# Designing a nanobody against DndE

The target is the DNA sulfur modification protein DndE: MHLNKIKLTKDASDRLKQLKARTGLTPNILSRIGFCMSLSDPAIPDPGEYPEEDREFNRYTLLGEWDALYVAMLRQRMLNDELPDDAVEVDYFRAHLNRGVIALSRQVKSIADLASLAIT

The starting binder is a nanobody: QVQLVESGGGLVQAGGSLRLSCAASGFTVSSASSAWYRQAPGKEREWVAAIYRNTGRTKYADSVKGRFTISRDNAKNTVYLQMNSLKPEDTAVYYCYVLYRRDYWGQGTQVTVSA

The predicted pose of the binder on its target:
């Protein structure tokens, strides 16, 4: 997978800043949590809704030692969604990342809300 | 060019049934995954049901499982949503969604369920 840099929308970037302020967690950790939330959403995300506008992640720093796990989870989700043969992995990684950050921002107003997500 | 035209919406009493149609042009429905979404006033658009292109496997939101059925008719190039046991909370604009190389959306059809 050719995935060195990933850019967020302006909206997702702004929400990530707010999440950091609310929780004290790093953008990398928050983005990983959001990504997993998006993978649990049965709707297929539309990469066209998430233009490359603002915050950029380096893949190495975003995923760190967990890179292989996140790529495997994405690939399994893409198979389960029966995506078109020409589907591009980086586009769907970006789509799940953005959708996940937005969803996390809506559900989490403080670090205590993160504990509630883990229980449910 | 891909076009999606929804029809079959209307006013129906609670407990009633409606069948929504999504007539497709510019591609064959069997080569694409299709879904229905809905949006109630003041709410975000929510996913309702999907039918997958290769397997024809279907999935449903918990709120409609057992009451709604998604299907496709390749001869008519149309995707359907059969809605039974309708409830007032099913009131929304229903949108056809198709994933064929990229995402396509219909204009929507209004469904209103009266008590």
């Amino acid at each position: 997978m050719h995935l060195n840099k990933i850019k967020l929308t302006k909206d997702a970037s702004d929400r990530l800043k707010q999440l950091k302020a609310r929780t004290g967690l790093t953008p990398n950790i928050l983005s990983r949590i959001g990504f997993c939330m998006s993978l649990s959403d049965p709707a297929i995300p539309d990469p066209g809704e998430y233009p490359e506008e603002d915050r950029e992640f380096n893949r190495y720093t975003l995923l760190g030692e967990w890179d292989a796990l996140y790529v495997a989870m994405l690939r399994q989700r893409m198979l389960n969604d029966e995506l078109p043969d020409d589907a591009v992995e980086v586009d769907y990684f970006r789509a799940h990342l953005n959708r996940g950050v937005i969803a996390l921002s809506r559900q989490v107003k403080s670090i205590a809300d993160l504990a509630s997500l883990a229980i449910t | 060019q891909v076009q999606l035209v929804e029809s079959g919406g209307g006013l129906v009493q609670a407990g009633g049934s409606l069948r929504l149609s999504c007539a497709a042009s510019g591609f064959t429905v069997s080569s694409a995954s299709s879904a229905w979404y809905r949006q109630a006033p003041g709410k975000e658009r929510e996913w309702v049901a999907a039918i997958y292109r290769n397997t024809g496997r279907t999935k449903y939101a918990d709120s409609v499982k057992g009451r709604f059925t998604i299907s496709r008719d390749n001869a008519k190039n149309t995707v359907y949503l059969q809605m039974n046991s309708l409830k007032p909370e099913d009131t929304a604009v229903y949108y056809c969604y198709v994933l064929y190389r990229r995402d396509y959306w219909g204009q929507g059809t209004q469904v209103t369920v009266s008590a």

Numbering runs sequentially along each chain, without an antibody scheme. The site is rich in acids and prolines. Binder CDR2 meets the target stretch from N80 to D85, CDR3 touches target I44, D46 and P84, and the framework rests against target P42, A43 and R106.

All structures and binding changes here are computed, not measured. Each trial mutates the incumbent, the best design so far.

## CDR2 and CDR3 at the acidic patches

Problem 1. Is the R53->S, T55->K, D103->Y variant predicted to bind less well than the starting design?

Solution. Yes, weaker binding is predicted, and no reliable pose emerges. In CDR2, binder R53 forms a salt bridge with target D85, and T55 hydrogen-bonds to target E82. Losing these side chains may outweigh any relief from removing CDR3's D103, an acid beside target D46.

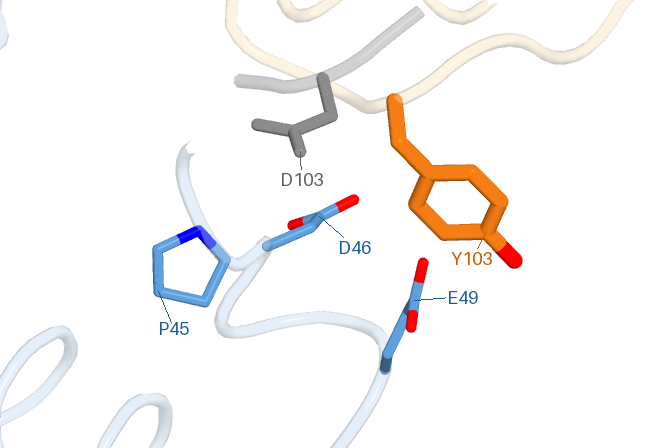
D103->Y near target P45, D46 and E49, with the old side chain gray, the new one orange and the target blue. Dashes in these pictures mark polar contacts in a single prediction; the text follows the consensus of the predictions, so the two can differ.

Problem 2. Do Y52->H and R101->E make a better binder?

Solution. No, a worse one is predicted, with uncertain placement. Binder Y52 lies against target D81 and E82, and histidine offers less surface. Glutamate at CDR3 position 101 could also be repelled by target D86.

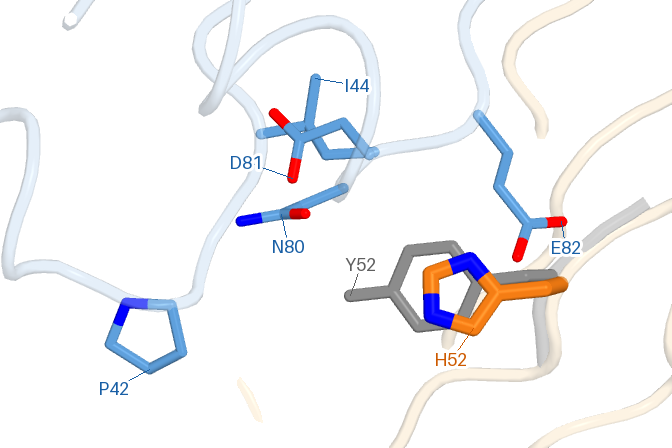
Y52->H, overlaid on the earlier pose, near target D81 and E82.

Problem 3. Before ordering the Y52->V, Y97->F variant, should one expect better or worse binding?

Solution. Worse; predicted binding drops and the pose is unresolved. Valine may be too short to replace the binder's ring against target D81 and E82. Binder Y97, in CDR3, only grazes target I44, though losing its hydroxyl could still matter.

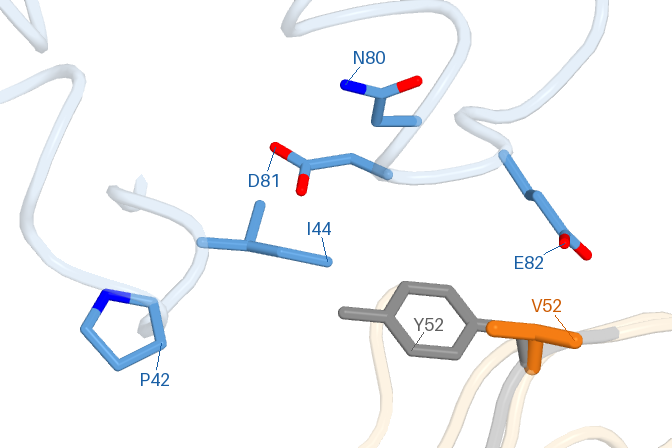
Y52->V, overlaid on the earlier pose, near target D81 and E82.

Problem 4. Is weaker binding expected with T55->N and Y97->T?

Solution. Yes, that is the prediction, and the model finds no dependable arrangement. Binder T55 both packs and hydrogen-bonds against target E82, a fit that asparagine, although polar, may not reproduce. Shrinking binder position 97 is another possible cause.

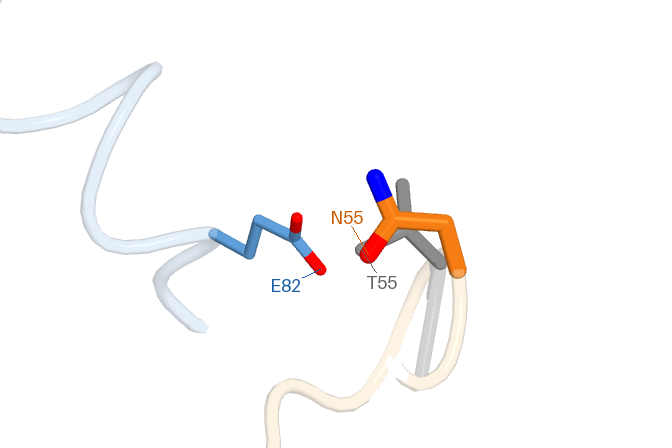
T55->N, overlaid on the earlier pose, beside target E82.

Problem 5. Do N54->L and R57->W improve the binder?

Solution. No, it is predicted to be worse, with no settled pose. Binder R57 bonds to the target's N80 backbone and pairs with E82, a charge pairing tryptophan cannot make. Binder N54 reaches target E82 through its backbone, so leucine might act by reshaping CDR2.

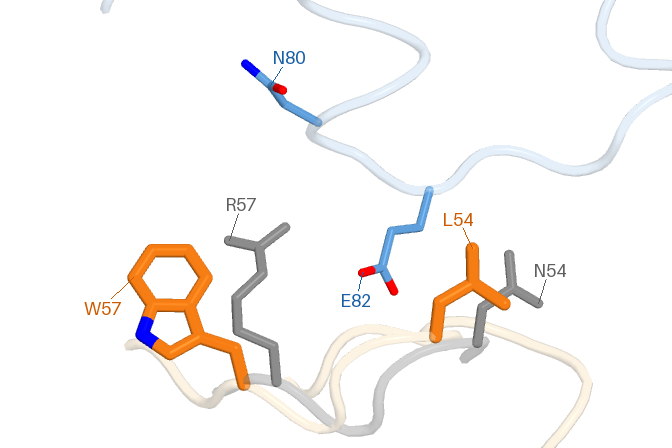
N54->L and R57->W near target N80 and E82.

Problem 6. Is a variant with Y52->R, R57->L and D103->Y expected to bind better or worse?

Solution. Far better, by the prediction, and it becomes the incumbent. Binder R52 adds a salt bridge to target D81 and hydrogen bonds to the P42 and N80 backbones, despite lying near target R77. L57 gives up the old arginine's contacts. Y103 replaces an acid facing target D46 with a ring that packs on target D46 and P47 and bonds to Y92 and the P45 backbone. Relieving that repulsion plausibly helps, but no mutation is isolated.

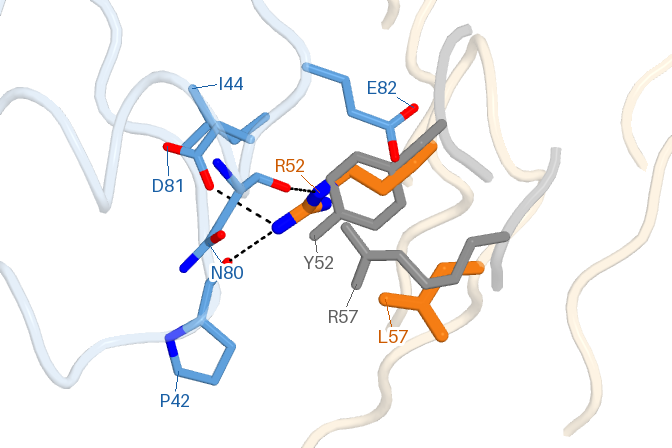
Y52->R and R57->L near target P42, N80, D81 and E82.

## The loops around the target's prolines

Problem 7. Is the T55->I, R101->W, Y103->P variant expected to bind less well than the incumbent?

Solution. Yes, far weaker binding is predicted, without a trustworthy pose. Isoleucine lacks binder T55's hydroxyl for target E82, and proline cannot make Y103's hydrogen bonds. Tryptophan adds bulk where binder R101 just brushes target P84.

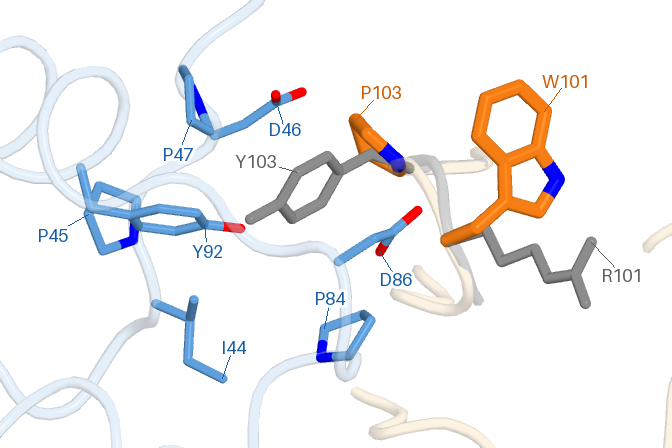
Y103->P and R101->W, overlaid on the earlier pose, near target P45, D46, P84 and Y92.

Problem 8. Do N54->G, L99->I and Y103->V make a better binder?

Solution. No, a much worse one is predicted, and its placement is unclear. Valine removes the binder ring bonded to target P45 and Y92. Glycine may loosen CDR2, while isoleucine changes the shape CDR3 presents to target P84.

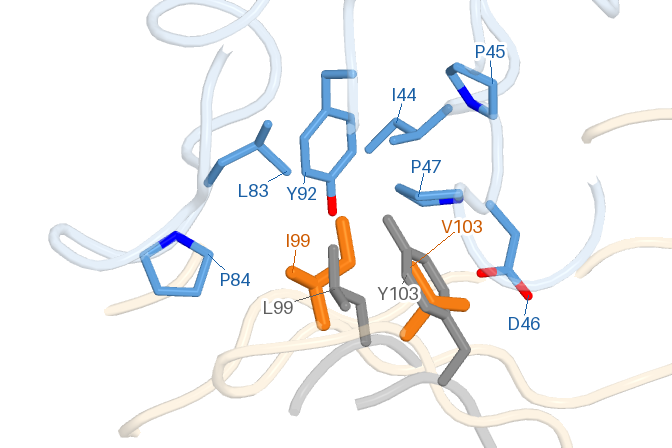
Y103->V and L99->I near target D46, P84 and Y92.

Problem 9. If the S33->H, R53->K variant is ordered, is better or worse binding expected?

Solution. Much worse binding is expected, with no convincing pose. Lysine keeps the charge but may not span the target's E82 and L83 backbones and D85 as binder R53 does. In CDR1, histidine could crowd target D81 and E82, which binder S33 only skims.

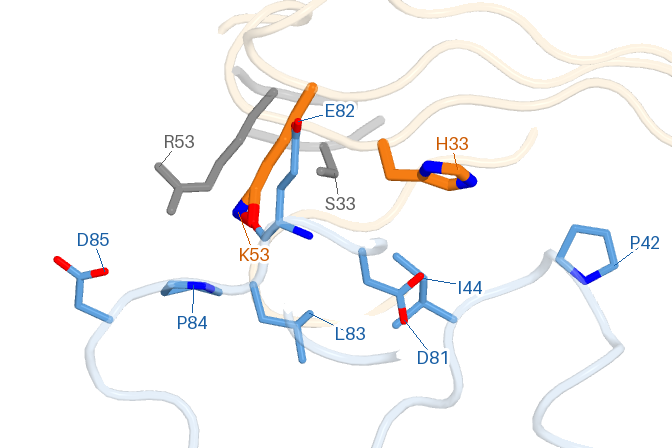
R53->K and S33->H near target D81, E82, L83 and D85.

Problem 10. Is weaker binding predicted with L57->R and L99->I?

Solution. Yes, it is predicted to be far weaker. Binder R57 returns but only glances off target N80 and E82, without its former salt bridge. I99 keeps target P84 and adds I44, yet binder Y103 loses its bond to the target's P45 backbone. These modest shifts do not readily explain so large a drop.

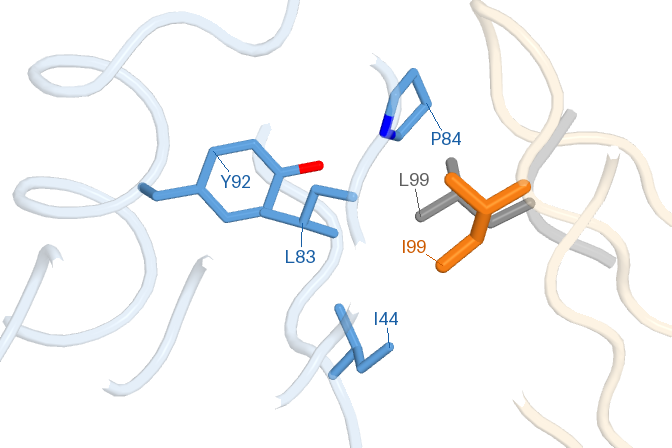
L99->I near target I44, L83, P84 and Y92.

## CDR1 and CDR2 at target D81 and E82

Problem 11. Do R52->Y and N54->H make a better binder?

Solution. No, it is predicted to be about the same, so the incumbent stays. Binder Y52 trades arginine's salt bridge and hydrogen bonds for packing on target N80, D81 and E82. H54 keeps the backbone bond to target E82 and adds packing. Arginine therefore seems dispensable at 52, though histidine may be compensating.

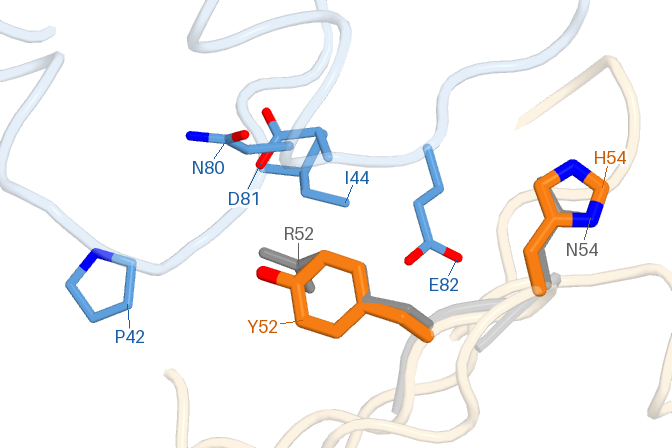
R52->Y and N54->H near target N80, D81 and E82.

Problem 12. Is the S33->V, R52->L, L99->Y variant expected to bind better or worse?

Solution. Worse; predicted binding drops even though binder K59 picks up bonds to target D81 and P42. L52 still touches target D81 and E82, but may cover them less well than arginine or tyrosine. Binder V33 makes only slight contact, and Y99 meets target P84 as leucine did.

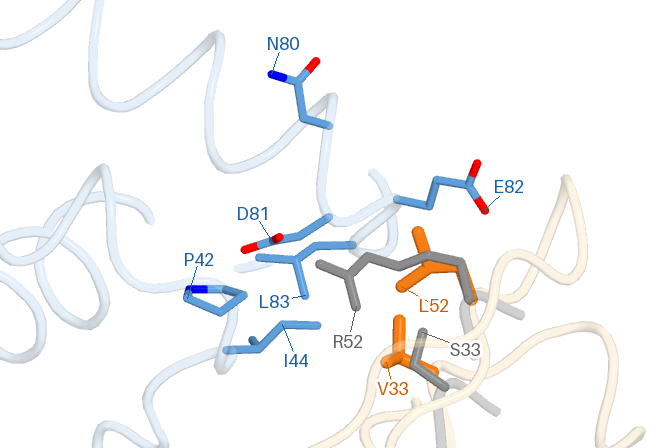
R52->L and S33->V near target I44, D81 and E82.

Problem 13. Is the S33->N, R52->Y variant predicted to bind less well than the incumbent?

Solution. No; better binding is predicted, and both mutations are kept. Binder N33 hydrogen-bonds to the backbones of target D81 and E82, which serine scarcely reached, while Y52 packs against both. Since R52->Y with a different partner brought no gain in trial 11, asparagine is the likelier contributor, though it is never tested alone.

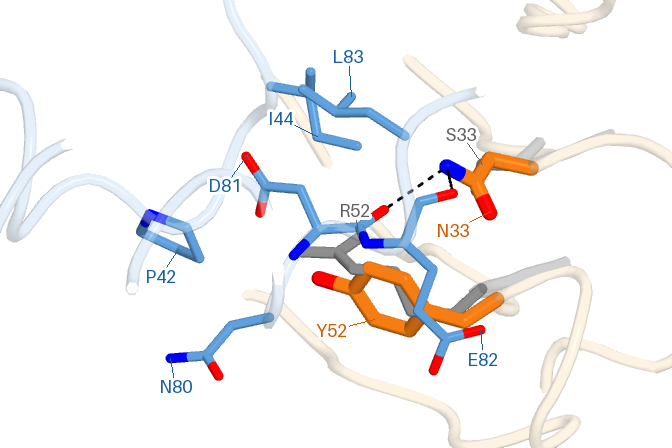
R52->Y and S33->N near target D81, E82 and L83.

Problem 14. Do N54->S and T55->V improve the binder?

Solution. No, the prediction is far worse and the pose indeterminate. Both binder positions bond to target E82 through their backbones. Valine matches threonine's shape but lacks its hydroxyl, suggesting that this group matters, although serine at 54 may also disturb the loop.

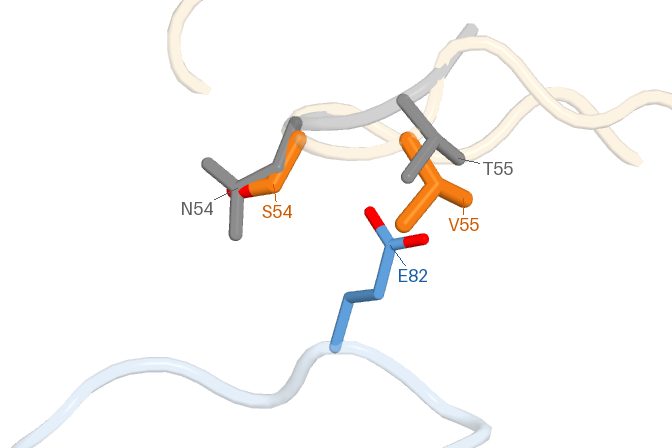
N54->S and T55->V, overlaid on the earlier pose, beside target E82.

## CDR3 at target D46, and CDR2 at E82

Problem 15. Before ordering the T55->H, Y103->M variant, should one expect better or worse binding?

Solution. Far worse binding is expected. Binder H55 loses threonine's hold on target E82, although N54 now packs there. M103 lies against target P45, D46, P47 and Y92 without tyrosine's hydrogen bonds. Both loops lose polar contacts, so either could be responsible.

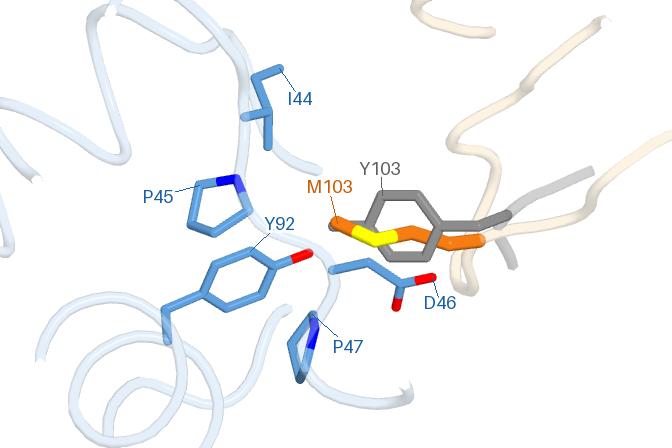
Y103->M near target P45, D46, P47 and Y92.

Problem 16. Is weaker binding expected with Y97->H and Y103->G?

Solution. No; far better binding is predicted, making this the incumbent. Binder H97 packs and hydrogen-bonds against target D46, which tyrosine only grazed, while G103 surrenders nearly all of Y103's contacts. Binder L99 shifts from target P84 to I44, and R53 settles on P84. Binder N33 gains target I44 but loses its bond to E82. Glycine may make room for histidine to engage the acid, though their contributions cannot be separated.

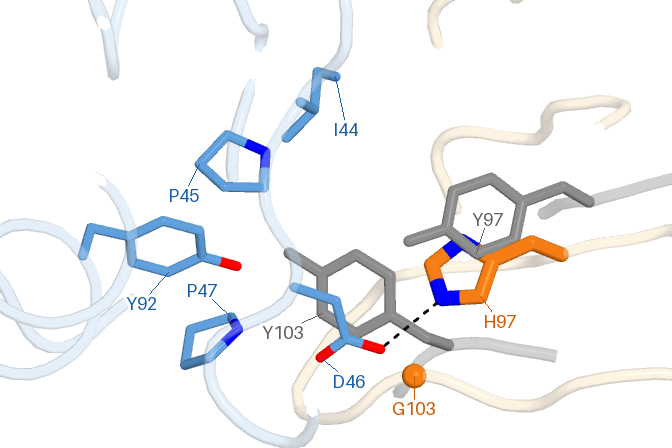
Y103->G and Y97->H near target I44, D46 and Y92.

Problem 17. Do R53->E, T55->P and L99->M make a better binder?

Solution. No, a far worse one is predicted, with no credible placement. Glutamate cannot donate binder R53's hydrogen bonds to the target backbone and brings negative charge to an acidic patch. Proline removes T55's hydroxyl and backbone NH. Methionine may also alter the binder's fit against target I44, D46 and Y92.

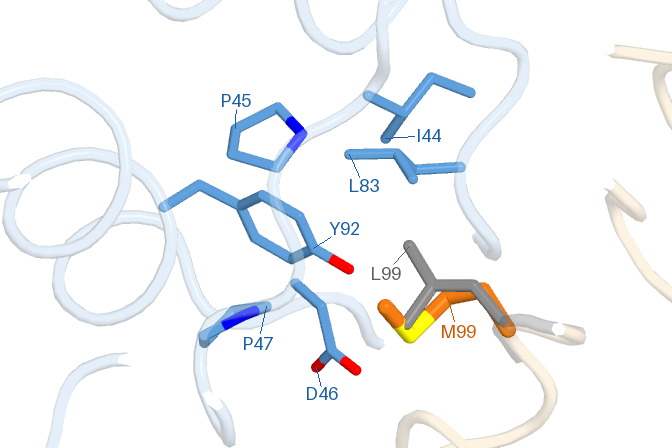
L99->M, overlaid on the earlier pose, near target I44, D46 and Y92.

Problem 18. Is the T55->K, R101->E variant expected to bind better or worse?

Solution. Worse; predicted binding drops. Despite its complementary charge, binder K55 hardly reaches target E82, where threonine made hydrogen bonds. Binder R101 by now forms a salt bridge with target D86, and glutamate keeps no lasting contact, consistent with repulsion.

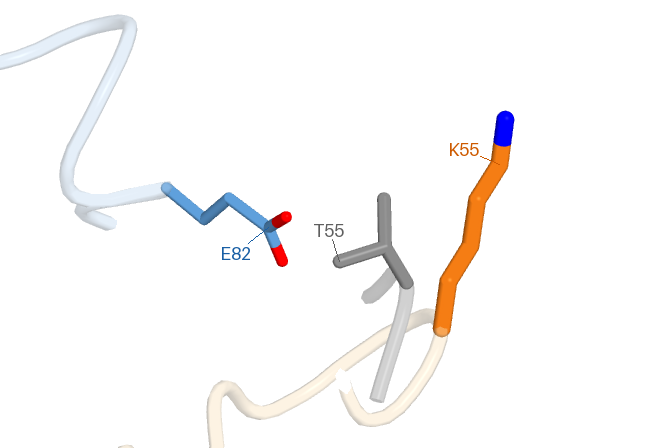
T55->K beside target E82.

Problem 19. Is the H97->F, R101->Y variant expected to bind less well than the incumbent?

Solution. Yes, far weaker binding is predicted. Binder F97 packs on target D46 but cannot hydrogen-bond to it, and Y101 loses the salt bridge to target D86. Binder W105's bond to target E49 and R53's packing on target P84 also disappear. A new backbone bond from binder G103 to target D46 apparently cannot compensate.

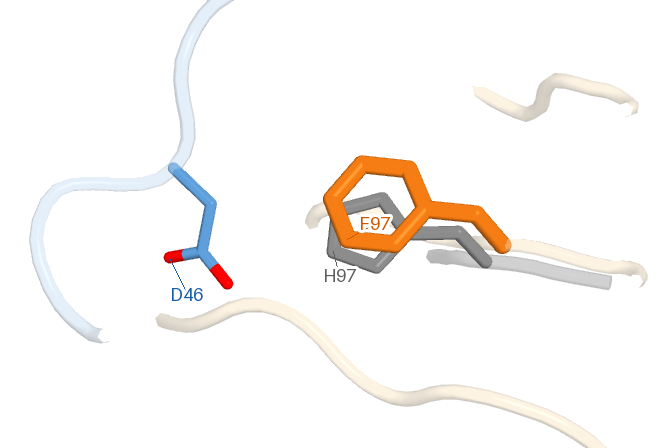
H97->F beside target D46.

## What the target wants

The best design comes from trial 16 and carries S33->N, R57->L, Y97->H and D103->G. It is predicted to bind far better than the start, with a confidently modelled interface.

Its sequence is: QVQLVESGGGLVQAGGSLRLSCAASGFTVSSANSAWYRQAPGKEREWVAAIYRNTGLTKYADSVKGRFTISRDNAKNTVYLQMNSLKPEDTAVYYCHVLYRRGYWGQGTQVTVSA

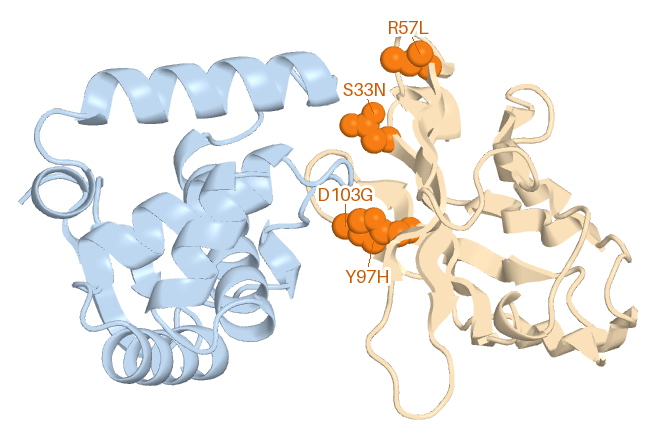
The final complex, with the target pale blue, the binder pale orange and side chains that differ from the start as orange spheres.

The predictions favor well-placed hydrogen-bond donors facing the target's acids and backbone. Around target D81 to L83, that means binder N33, R53, T55 and the backbone of position 54, with tyrosine packing at 52, where arginine also serves. In CDR3, they favor histidine at 97 for target D46, paired with glycine at 103, and arginine at 101 for target D86.

Packing completes the interface: binder L99 meets target I44 and Y92, Y100 meets P84, and W47 meets P42 and A43. Binder framework residues E44 and W105 add polar contacts to target R106 and E49, respectively.

The predictions argue against acids at binder positions 53, 101 and 103, and against replacing R53, T55 or L99, since every variant that does so fares worse. Positive charge alone appears insufficient, as lysine at 53 or 55 suggests. Because mutations always come in groups, these preferences remain inferences.